Edits to a nanobody against excinuclease ABC subunit C

The target was excinuclease ABC subunit C from Bacteroidota: MFVAYIIRSQVDKSYYIGHSSDIHKRLEYHNLGLSKYTSKKIPWELVYIEIFQNKKEANHRELFLKKQRNRSFYTRLISTDSNQIHLIEREEF

The starting nanobody, numbered sequentially rather than by an antibody scheme, was: EVQLVESGGGVVQPGRSLRLSCAASGFRLFFYYMHWVRQAPGKGLEWIGNILAPRFINYNPSLKSLVTISRDDSTNTLYLQMNSLRAEDTAIYYCARGGIGLIFTPGDISGLDSWGKGTLVTVSS

The two are predicted to dock like this:
């Protein structure tokens, strides 16, 4: 299982987009300050996920989302049905 | 289904310490702002603090010296440690979950989407 994800900084509300096979460990990694690109704006909140069967699809989705480079696009996307964030409430996560 | 269950309340003498627990089920605490709120008899709700990550904890400034919030992700349990308890700390203590994608400022209890039923703490001689 792979996800494309969006996290939001609690410092300045900026967004960061990535993909991961383990979103729990990846969010922890960001919030421990271990990523060069996210360490200056800790803490981050997970606000969006999409689930894929393989890494290639998740990576492709990540690149598409990064290409938008538009805060309003991300804010709207988070509120759409494409956001599978509700699935983090299930035990399989 | 999302559930929050507080425990550890009871009658305690002034000056003593108490640790409250909030057991969560149906979701992982790890991904959410989690909050503690209390209500003294005949009073409104008073926000105590919240936690998003082990090193990202916010407190009500008036209570900061008296309380410590923590969580254990392996047991999915939120904690409130209270020290040097006073009669005015008598209250029902609630844990509550923050909604995803909301902005939480100190004292803001809007957007708490799930609440426990509370645990009563009575500070009495």
């Amino acid at each position: 299982m792979f996800v494309a994800y969006i996290i939001r900084s609690q410092v300045d509300k900026s967004y960061y987009i990535g993909h991961s096979s383990d979103i729990h460990k990846r969010l922890e990694y960001h919030n421990l300050g271990l990523s060069k690109y996210t360490s200056k704006k800790i803490p981050w909140e997970l606000v969006y996920i999409e689930i894929f069967q393989n890494k290639k699809e998740a990576n492709h989705r990540e690149l598409f989302l990064k290409k938008q480079r538009n805060r309003s696009f991300y804010t709207r996307l988070i509120s759409t049905d494409s956001n599978q964030i509700h699935l983090i409430e299930r035990e399989e996560f | 289904e999302v559930q929050l269950v507080e425990s550890g309340g009871g009658v305690v003498q002034p000056g003593r310490s108490l640790r409250l627990s909030c057991a969560a089920s149906g979701f992982r605490l790890f991904f959410y702002y989690m909050h503690w709120v209390r209500q003294a008899p005949g009073k409104g709700l008073e926000w105590i603090g919240n936690i998003l990550a082990p090193r990202f904890i916010n407190y009500n400034p008036s209570l900061k010296s008296l309380v410590t919030i923590s969580r254990d992700d392996s047991t999915n349990t939120l904690y409130l440690q209270m020290n040097s308890l006073r009669a005015e700390d008598t209250a029902i203590y609630y844990c509550a979950r923050g909604g995803i994608g909301l902005i939480f400022t100190p004292g803001d209890i809007s957007g708490l989407d799930s609440w426990g039923k509370g645990t009563l703490v009575t500070v009495s001689s």

All structures and binding outcomes described here were computed, and none was measured.

The first variant, Y33F in the binder's CDR1, came out far behind the starting design in the prediction. The tyrosine had both packed against target Q10 and hydrogen-bonded to it, and with phenylalanine the nanobody could not be placed reliably. Since the two differ only by a hydroxyl, that bond probably mattered. The starting design remained the baseline.

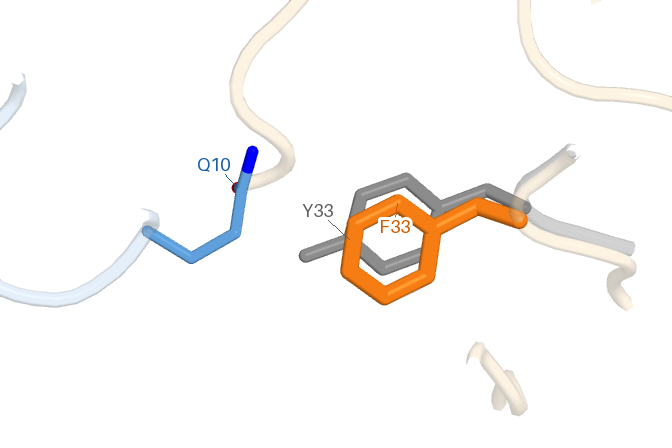
Y33F beside target Q10, with the old side chain in gray, the new one in orange and the target in blue. Here and below, any dashes link polar atoms that lie close in one sampled model; the discussion ignores those that don't recur across predictions.

G98T, in CDR3, was predicted to impair binding severely. The glycine had made no consistent contact with the target, and the variant had no dependable pose, so contacts did not explain the result. A branched side chain may have crowded the loop or restricted its backbone.

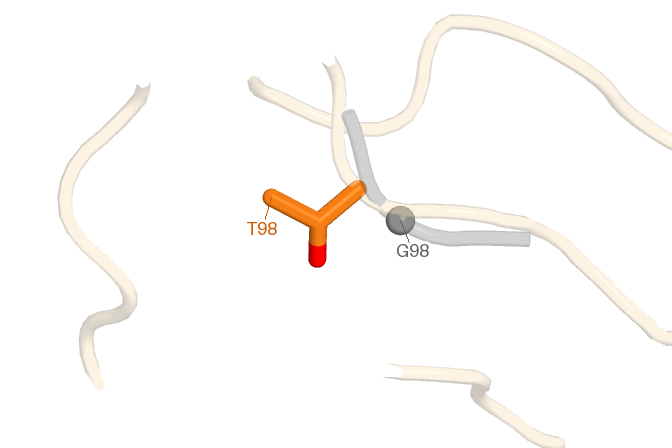
G98T, with no target residue near enough to be drawn.

In CDR2, F56S was far inferior to the baseline by the score. The phenyl ring had rested on I42 and P43 in a target loop, and no convincing complex emerged with serine. A small polar group was presumably a poor cover for these nonpolar residues.

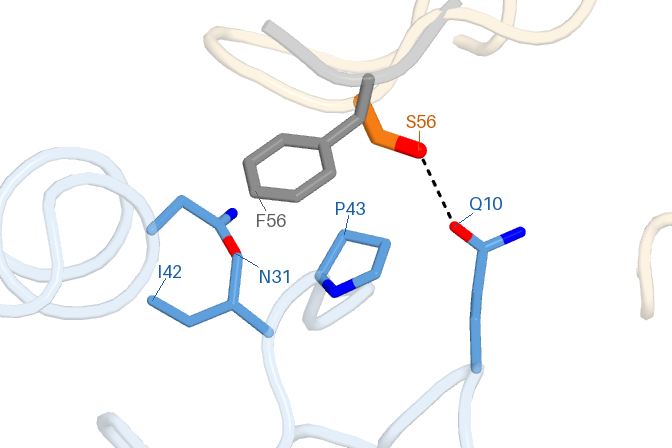
F56S with target Q10, N31, I42 and P43.

The CDR1 edit F30Q fell far behind in the prediction. F30 had lain along a target helix, against H24, L27 and E28, whereas the glutamine variant's placement was uncertain. A flexible amide probably could not replace the ring's broad hydrophobic face.

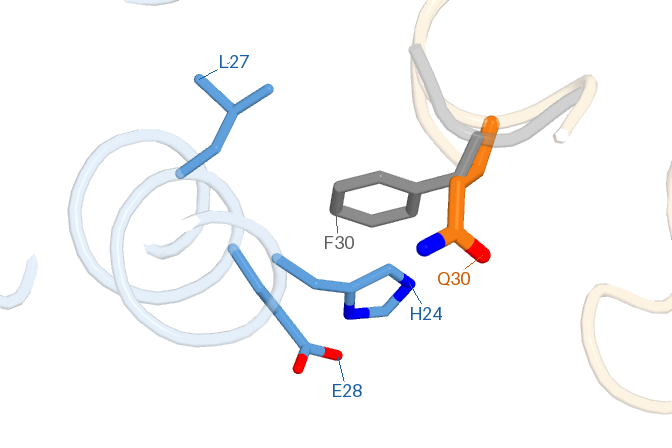
F30Q laid onto the earlier design's pose, with target H24, L27 and E28.

R28K in CDR1 and I103G in CDR3 were together predicted to improve binding, and both entered the baseline. R28 had only grazed target H24, I88 and F93, while the lysine hydrogen-bonded to the backbone of F93. At position 103, packing against target K13 gave way to a hydrogen bond from the glycine backbone to target E45. Elsewhere, binder Y33 gained packing on target E45, and binder L52 and F56 on target Q10, while binder F27 came off target E89 and F56 left target I42. This variant alone could not show which edit helped.

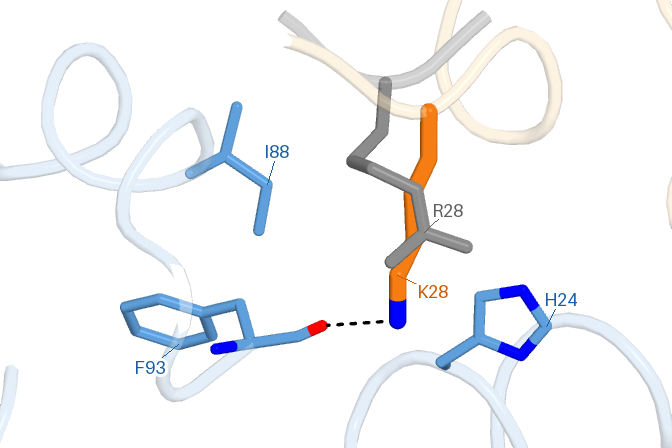
R28K with target H24, I88 and F93.

Pairing G26Y in CDR1 with I100M in CDR3 gave a variant far inferior by the score. The tyrosine, like the glycine, merely brushed target E89. I100 had packed against target I85 and I88, but methionine held only I85. Binder F27 regained target E89, and binder L52 lost target Q10. The compact isoleucine may have fitted the helix better, though losing a flexible glycine could also have been costly.

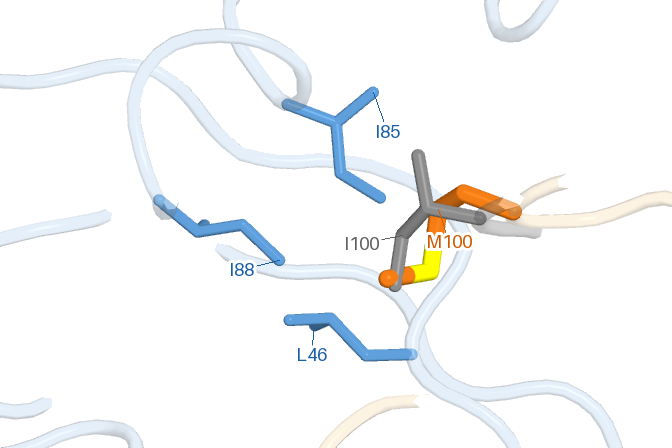
I100M with target L46, I85 and I88.

Y32V, in CDR1, came out ahead in the prediction and was carried forward. The tyrosine's hydrogen bond to target E89 disappeared, and valine made only glancing contact with target I88, but binder V2 and F27 now packed against E89. The bond was apparently dispensable, and removing the tyrosine may have let other residues settle around the glutamate.

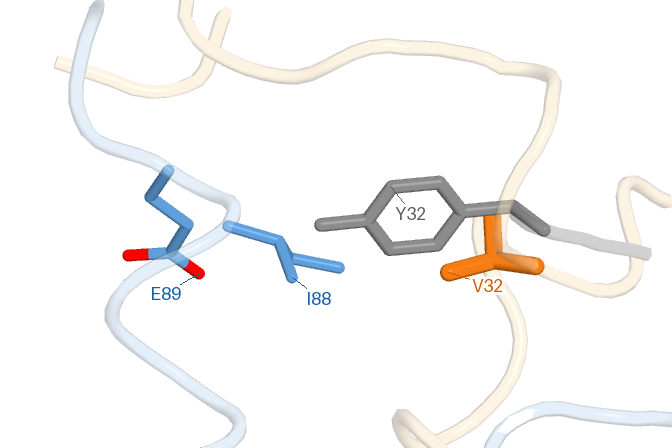
Y32V with target I88 and E89.

K28R combined with the CDR3 edit L102G was predicted to impair binding greatly. In the baseline, K28 bonded to the backbone of target F93, and L102 lay at the fringe of target R8 and E45. The variant gave no trustworthy pose to compare. One possibility was that a run of glycines from 101 to 103 left the binder's loop too mobile.

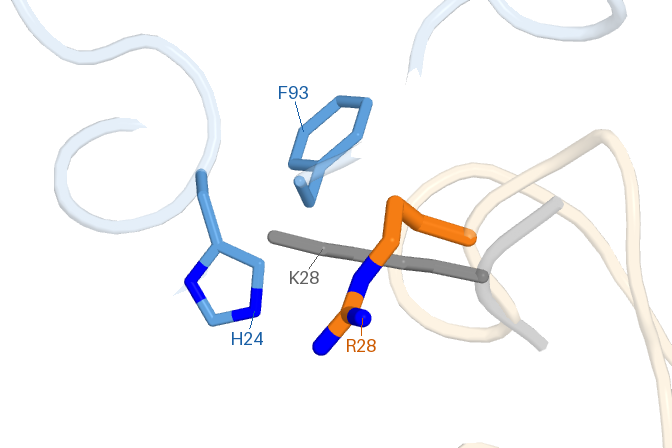
K28R with target H24 and F93.

With K28R and G103E together, the design finished far behind the baseline in the prediction. Arginine lost the bond to target F93 and only skimmed that residue, I88 and E91. Glutamate packed on target K13, as the original isoleucine had, and gave up the backbone bond to target E45. New packing of binder F31 on target F93 and binder F56 on target I42 did not compensate. A side chain at 103, especially an acidic one, may have kept the loop from approaching E45.

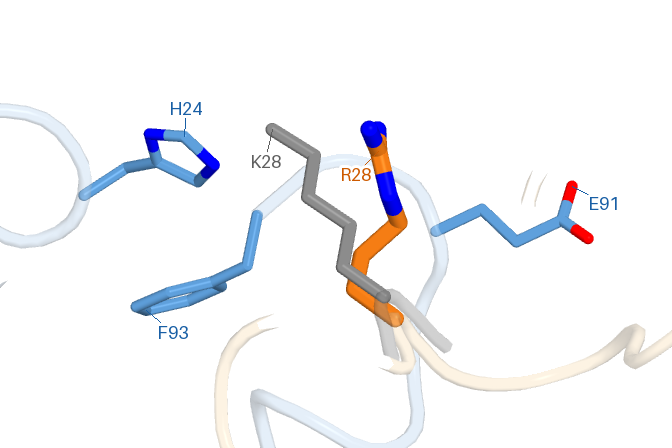
K28R with target H24, E91 and F93.

K28R by itself was about level with the baseline by the score, and the lysine stayed. The bond to target F93 was again lost, leaving a faint contact with target I88, so that bond seemed to be worth little. By inference, L102G and G103E had caused the preceding losses. I103G also became the likelier source of the gain it had shared with R28K, although that was in a different background.

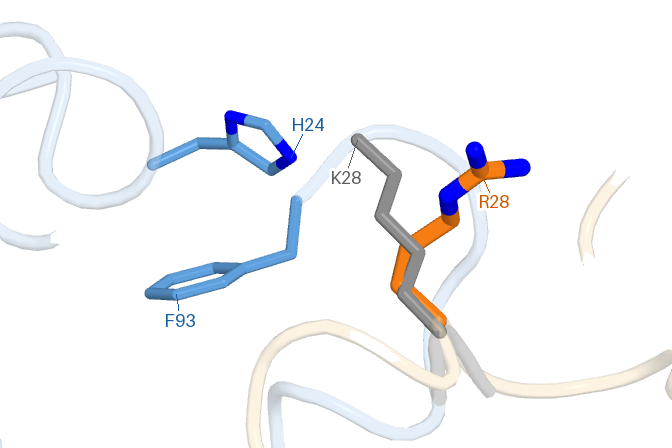
K28R near target H24 and F93.

Y33F, made this time on the updated baseline, was predicted to impair binding. The ring still packed against target Q10 and E45, but the hydrogen bond to Q10 was gone. The penalty was milder than in the starting design, and with the packing preserved it pointed more directly to the hydroxyl as a useful partner for the glutamine's amide.

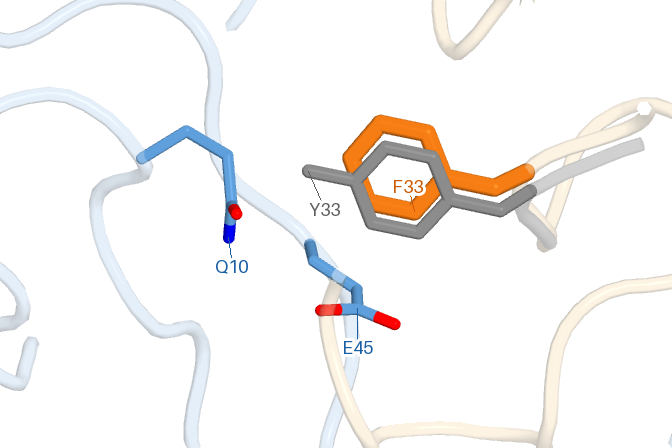
Y33F with target Q10 and E45.

The CDR1 pair G26S and Y33H was far inferior by the score. Serine came loosely near target I88, E89 and R90, where glycine had brushed only E89. Histidine scarcely reached target Q10 and E45, losing the tyrosine's bond and packing. Binder L52 also came away from those residues and binder V2 from target E89, though binder F56 regained target I42. The shorter ring was a plausible cause, but its effect could not be separated from the serine's.

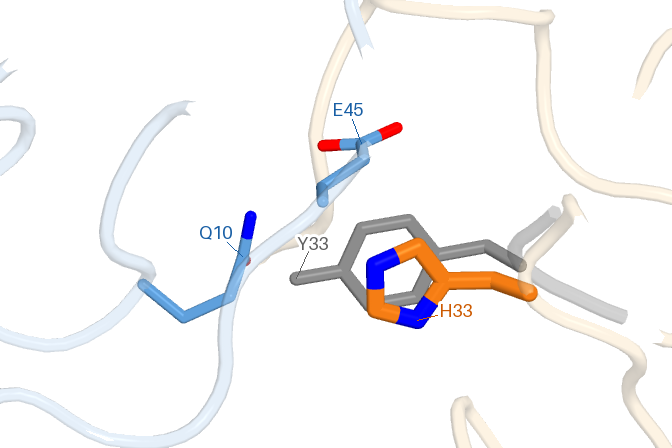
Y33H with target Q10 and E45.

A variant carrying F27W in CDR1 and G103A in CDR3 came out far behind in the prediction. F27 had packed against target E89 and the G103 backbone had bonded to target E45, but the edited nanobody had no well-defined position. Either the larger ring or the added methyl group might have been hard to accommodate.

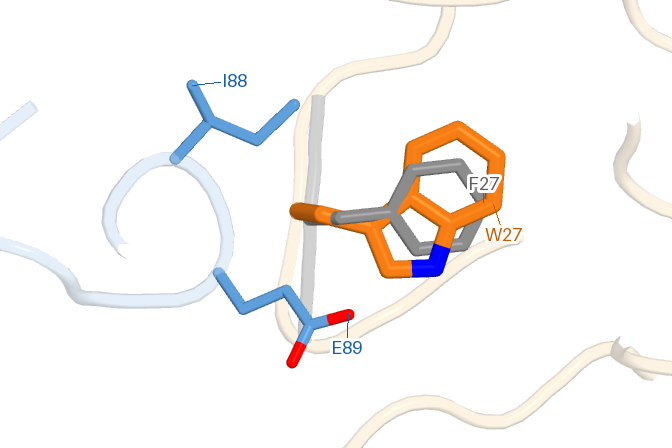
F27W laid onto the earlier design's pose, with target I88 and E89.

F31E, in CDR1, was predicted to impair binding sharply. F31 had sat among target I23, H24, L27, L46 and I88, a largely hydrophobic patch where helices and a strand meet. No reliable pose was found with glutamate, probably because it removed that packing and would have buried a charge among nonpolar side chains.

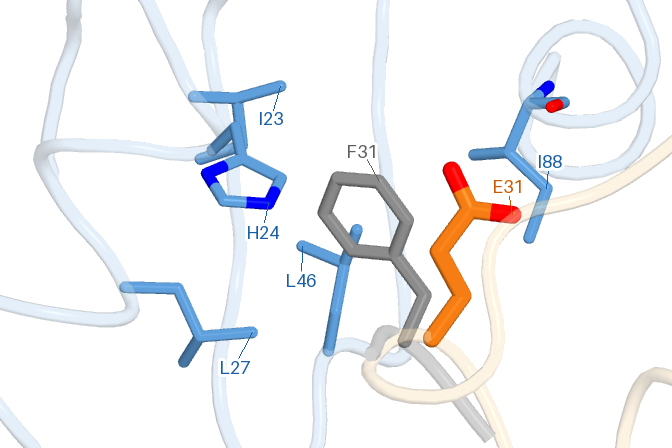
F31E laid onto the earlier design's pose, with target I23, H24, L27, L46 and I88.

V32F with L102K was superior by the score, and this variant became the baseline. Phenylalanine packed against target I88 and E89, where valine had hardly reached I88. The lysine, much like the leucine, only grazed target R8. The binder's G26 backbone gained a hydrogen bond to target E92, its R97 bonded to the backbone of target E89, and its I100 packed on target V47. In exchange, binder V2 and F27 left target E89, and binder Y33 left target E45. A ring without a hydroxyl may have suited this helix, but the lysine could also have contributed, perhaps through its charge near an acidic surface.

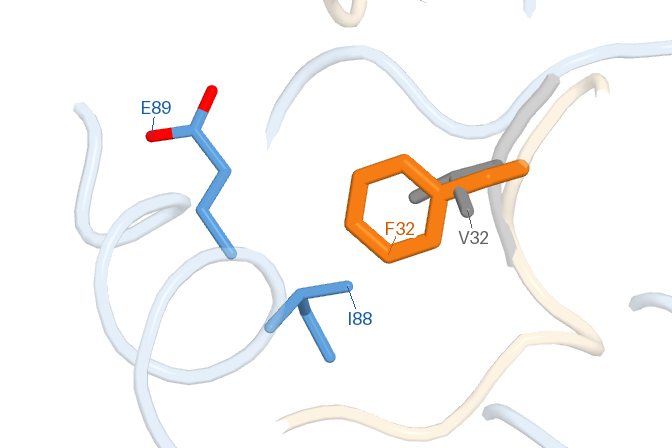
V32F with target I88 and E89.

The neighboring edits F30K and F31W put the design far behind in the prediction. Between them, the phenylalanines had covered target H24, L27, E28, L46 and I88, and without them the complex could not be modelled with confidence. Lysine may have supplied too little nonpolar surface, or tryptophan too much bulk.

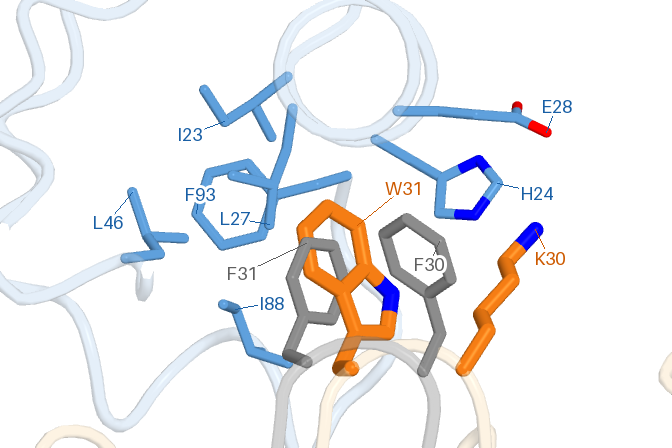
F30K and F31W with target I23, H24, L27, E28, L46, I88 and F93.

By the score, Y33R was far inferior to the baseline. Arginine still hydrogen-bonded to target Q10 but no longer packed against it, although binder L52 now did. Binder R97 traded its bond to the backbone of target E89 for a salt bridge, binder F32 lost its packing on E89, and binder G26 lost its bond to target E92. Taken with the phenylalanine and histidine variants, this suggested that position 33 needed both tyrosine's ring and its hydroxyl.

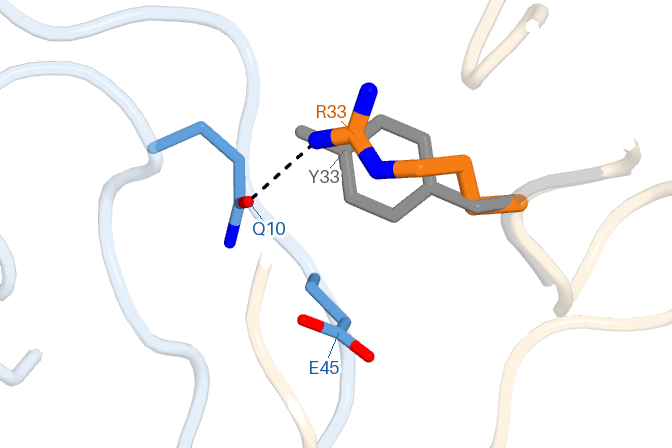
Y33R with target Q10 and E45.

Within CDR3, R97Q and I100L were jointly predicted to impair binding heavily. The shorter, neutral glutamine scarcely met target E89, which arginine had both packed against and bonded to. Leucine kept target I85 but exchanged V47 for I88. Binder Y33 and G103 regained their contacts with target E45, yet binder G26, K28 and F32 lost theirs with target E92, F93 and I88, respectively. The disturbance thus reached CDR1, and neither edit could be singled out.

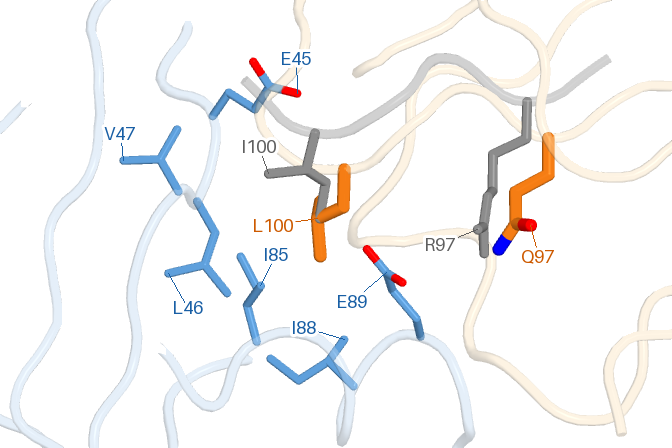
R97Q and I100L with target E45, L46, V47, I85, I88 and E89.

F56I came out far behind the baseline in the prediction. Isoleucine kept the packing on target I42 and P43 and added N31, while binder I100 gained packing on target E89 and the binder's F104 backbone bonded to target Q10. However, binder Y33 lost both its bond and its packing with Q10, and binder L52 came off target P43. Given the serine result too, the ring's shape seemed to matter beyond its hydrophobicity, perhaps by positioning its neighbors.

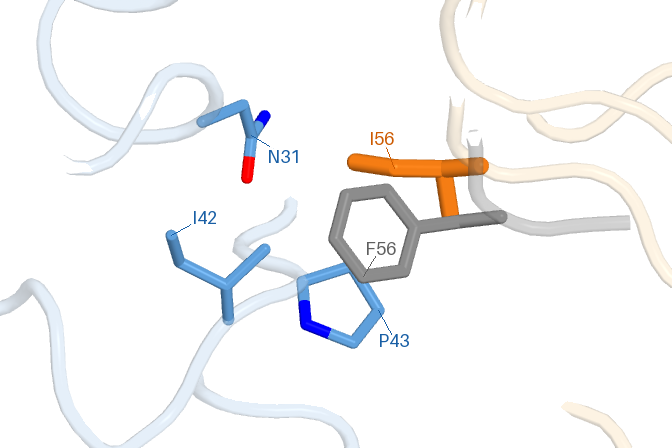
F56I with target N31, I42 and P43.

The best design overall was the baseline established by V32F and L102K. It differed from the start by R28K, Y32F, L102K and I103G, was far superior to it by the score, and had a confidently predicted interface. Its sequence was: EVQLVESGGGVVQPGRSLRLSCAASGFKLFFFYMHWVRQAPGKGLEWIGNILAPRFINYNPSLKSLVTISRDDSTNTLYLQMNSLRAEDTAIYYCARGGIGKGFTPGDISGLDSWGKGTLVTVSS

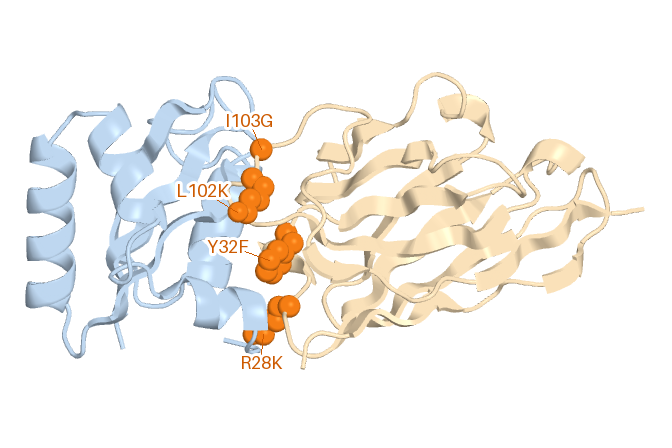
The whole final complex, with the target in pale blue, the binder in pale orange and the side chains that differ from the start as orange spheres.

For this target, the predictions favored a binder with an aromatic CDR1: F30 along target H24, L27 and E28, F31 in the hydrophobic patch around target L27, L46 and I88, and Y33 offering both ring and hydroxyl to target Q10. Binder position 32 was more tolerant, with phenylalanine against target I88 and E89 in the best combination. In CDR2, L52 and an aromatic F56 covered the target loop at P43. In CDR3, the preferred design had R97 at target E89, I100 on target V47 and I85, and the G101 backbone bonded to target R8. It also had lysine at 102 and glycine at 103, although positions 97, 100, 102 and 103 were only ever edited alongside another. Lysine and arginine served about equally at binder position 28.

The predictions disfavored polar or charged replacements for binder F30, F31 and F56, isoleucine at 56, every substitute tried for Y33, and threonine at 98. Less directly, the paired edits argued against glycine at 102 and against adding side chains to the binder's glycines at 26 and 103.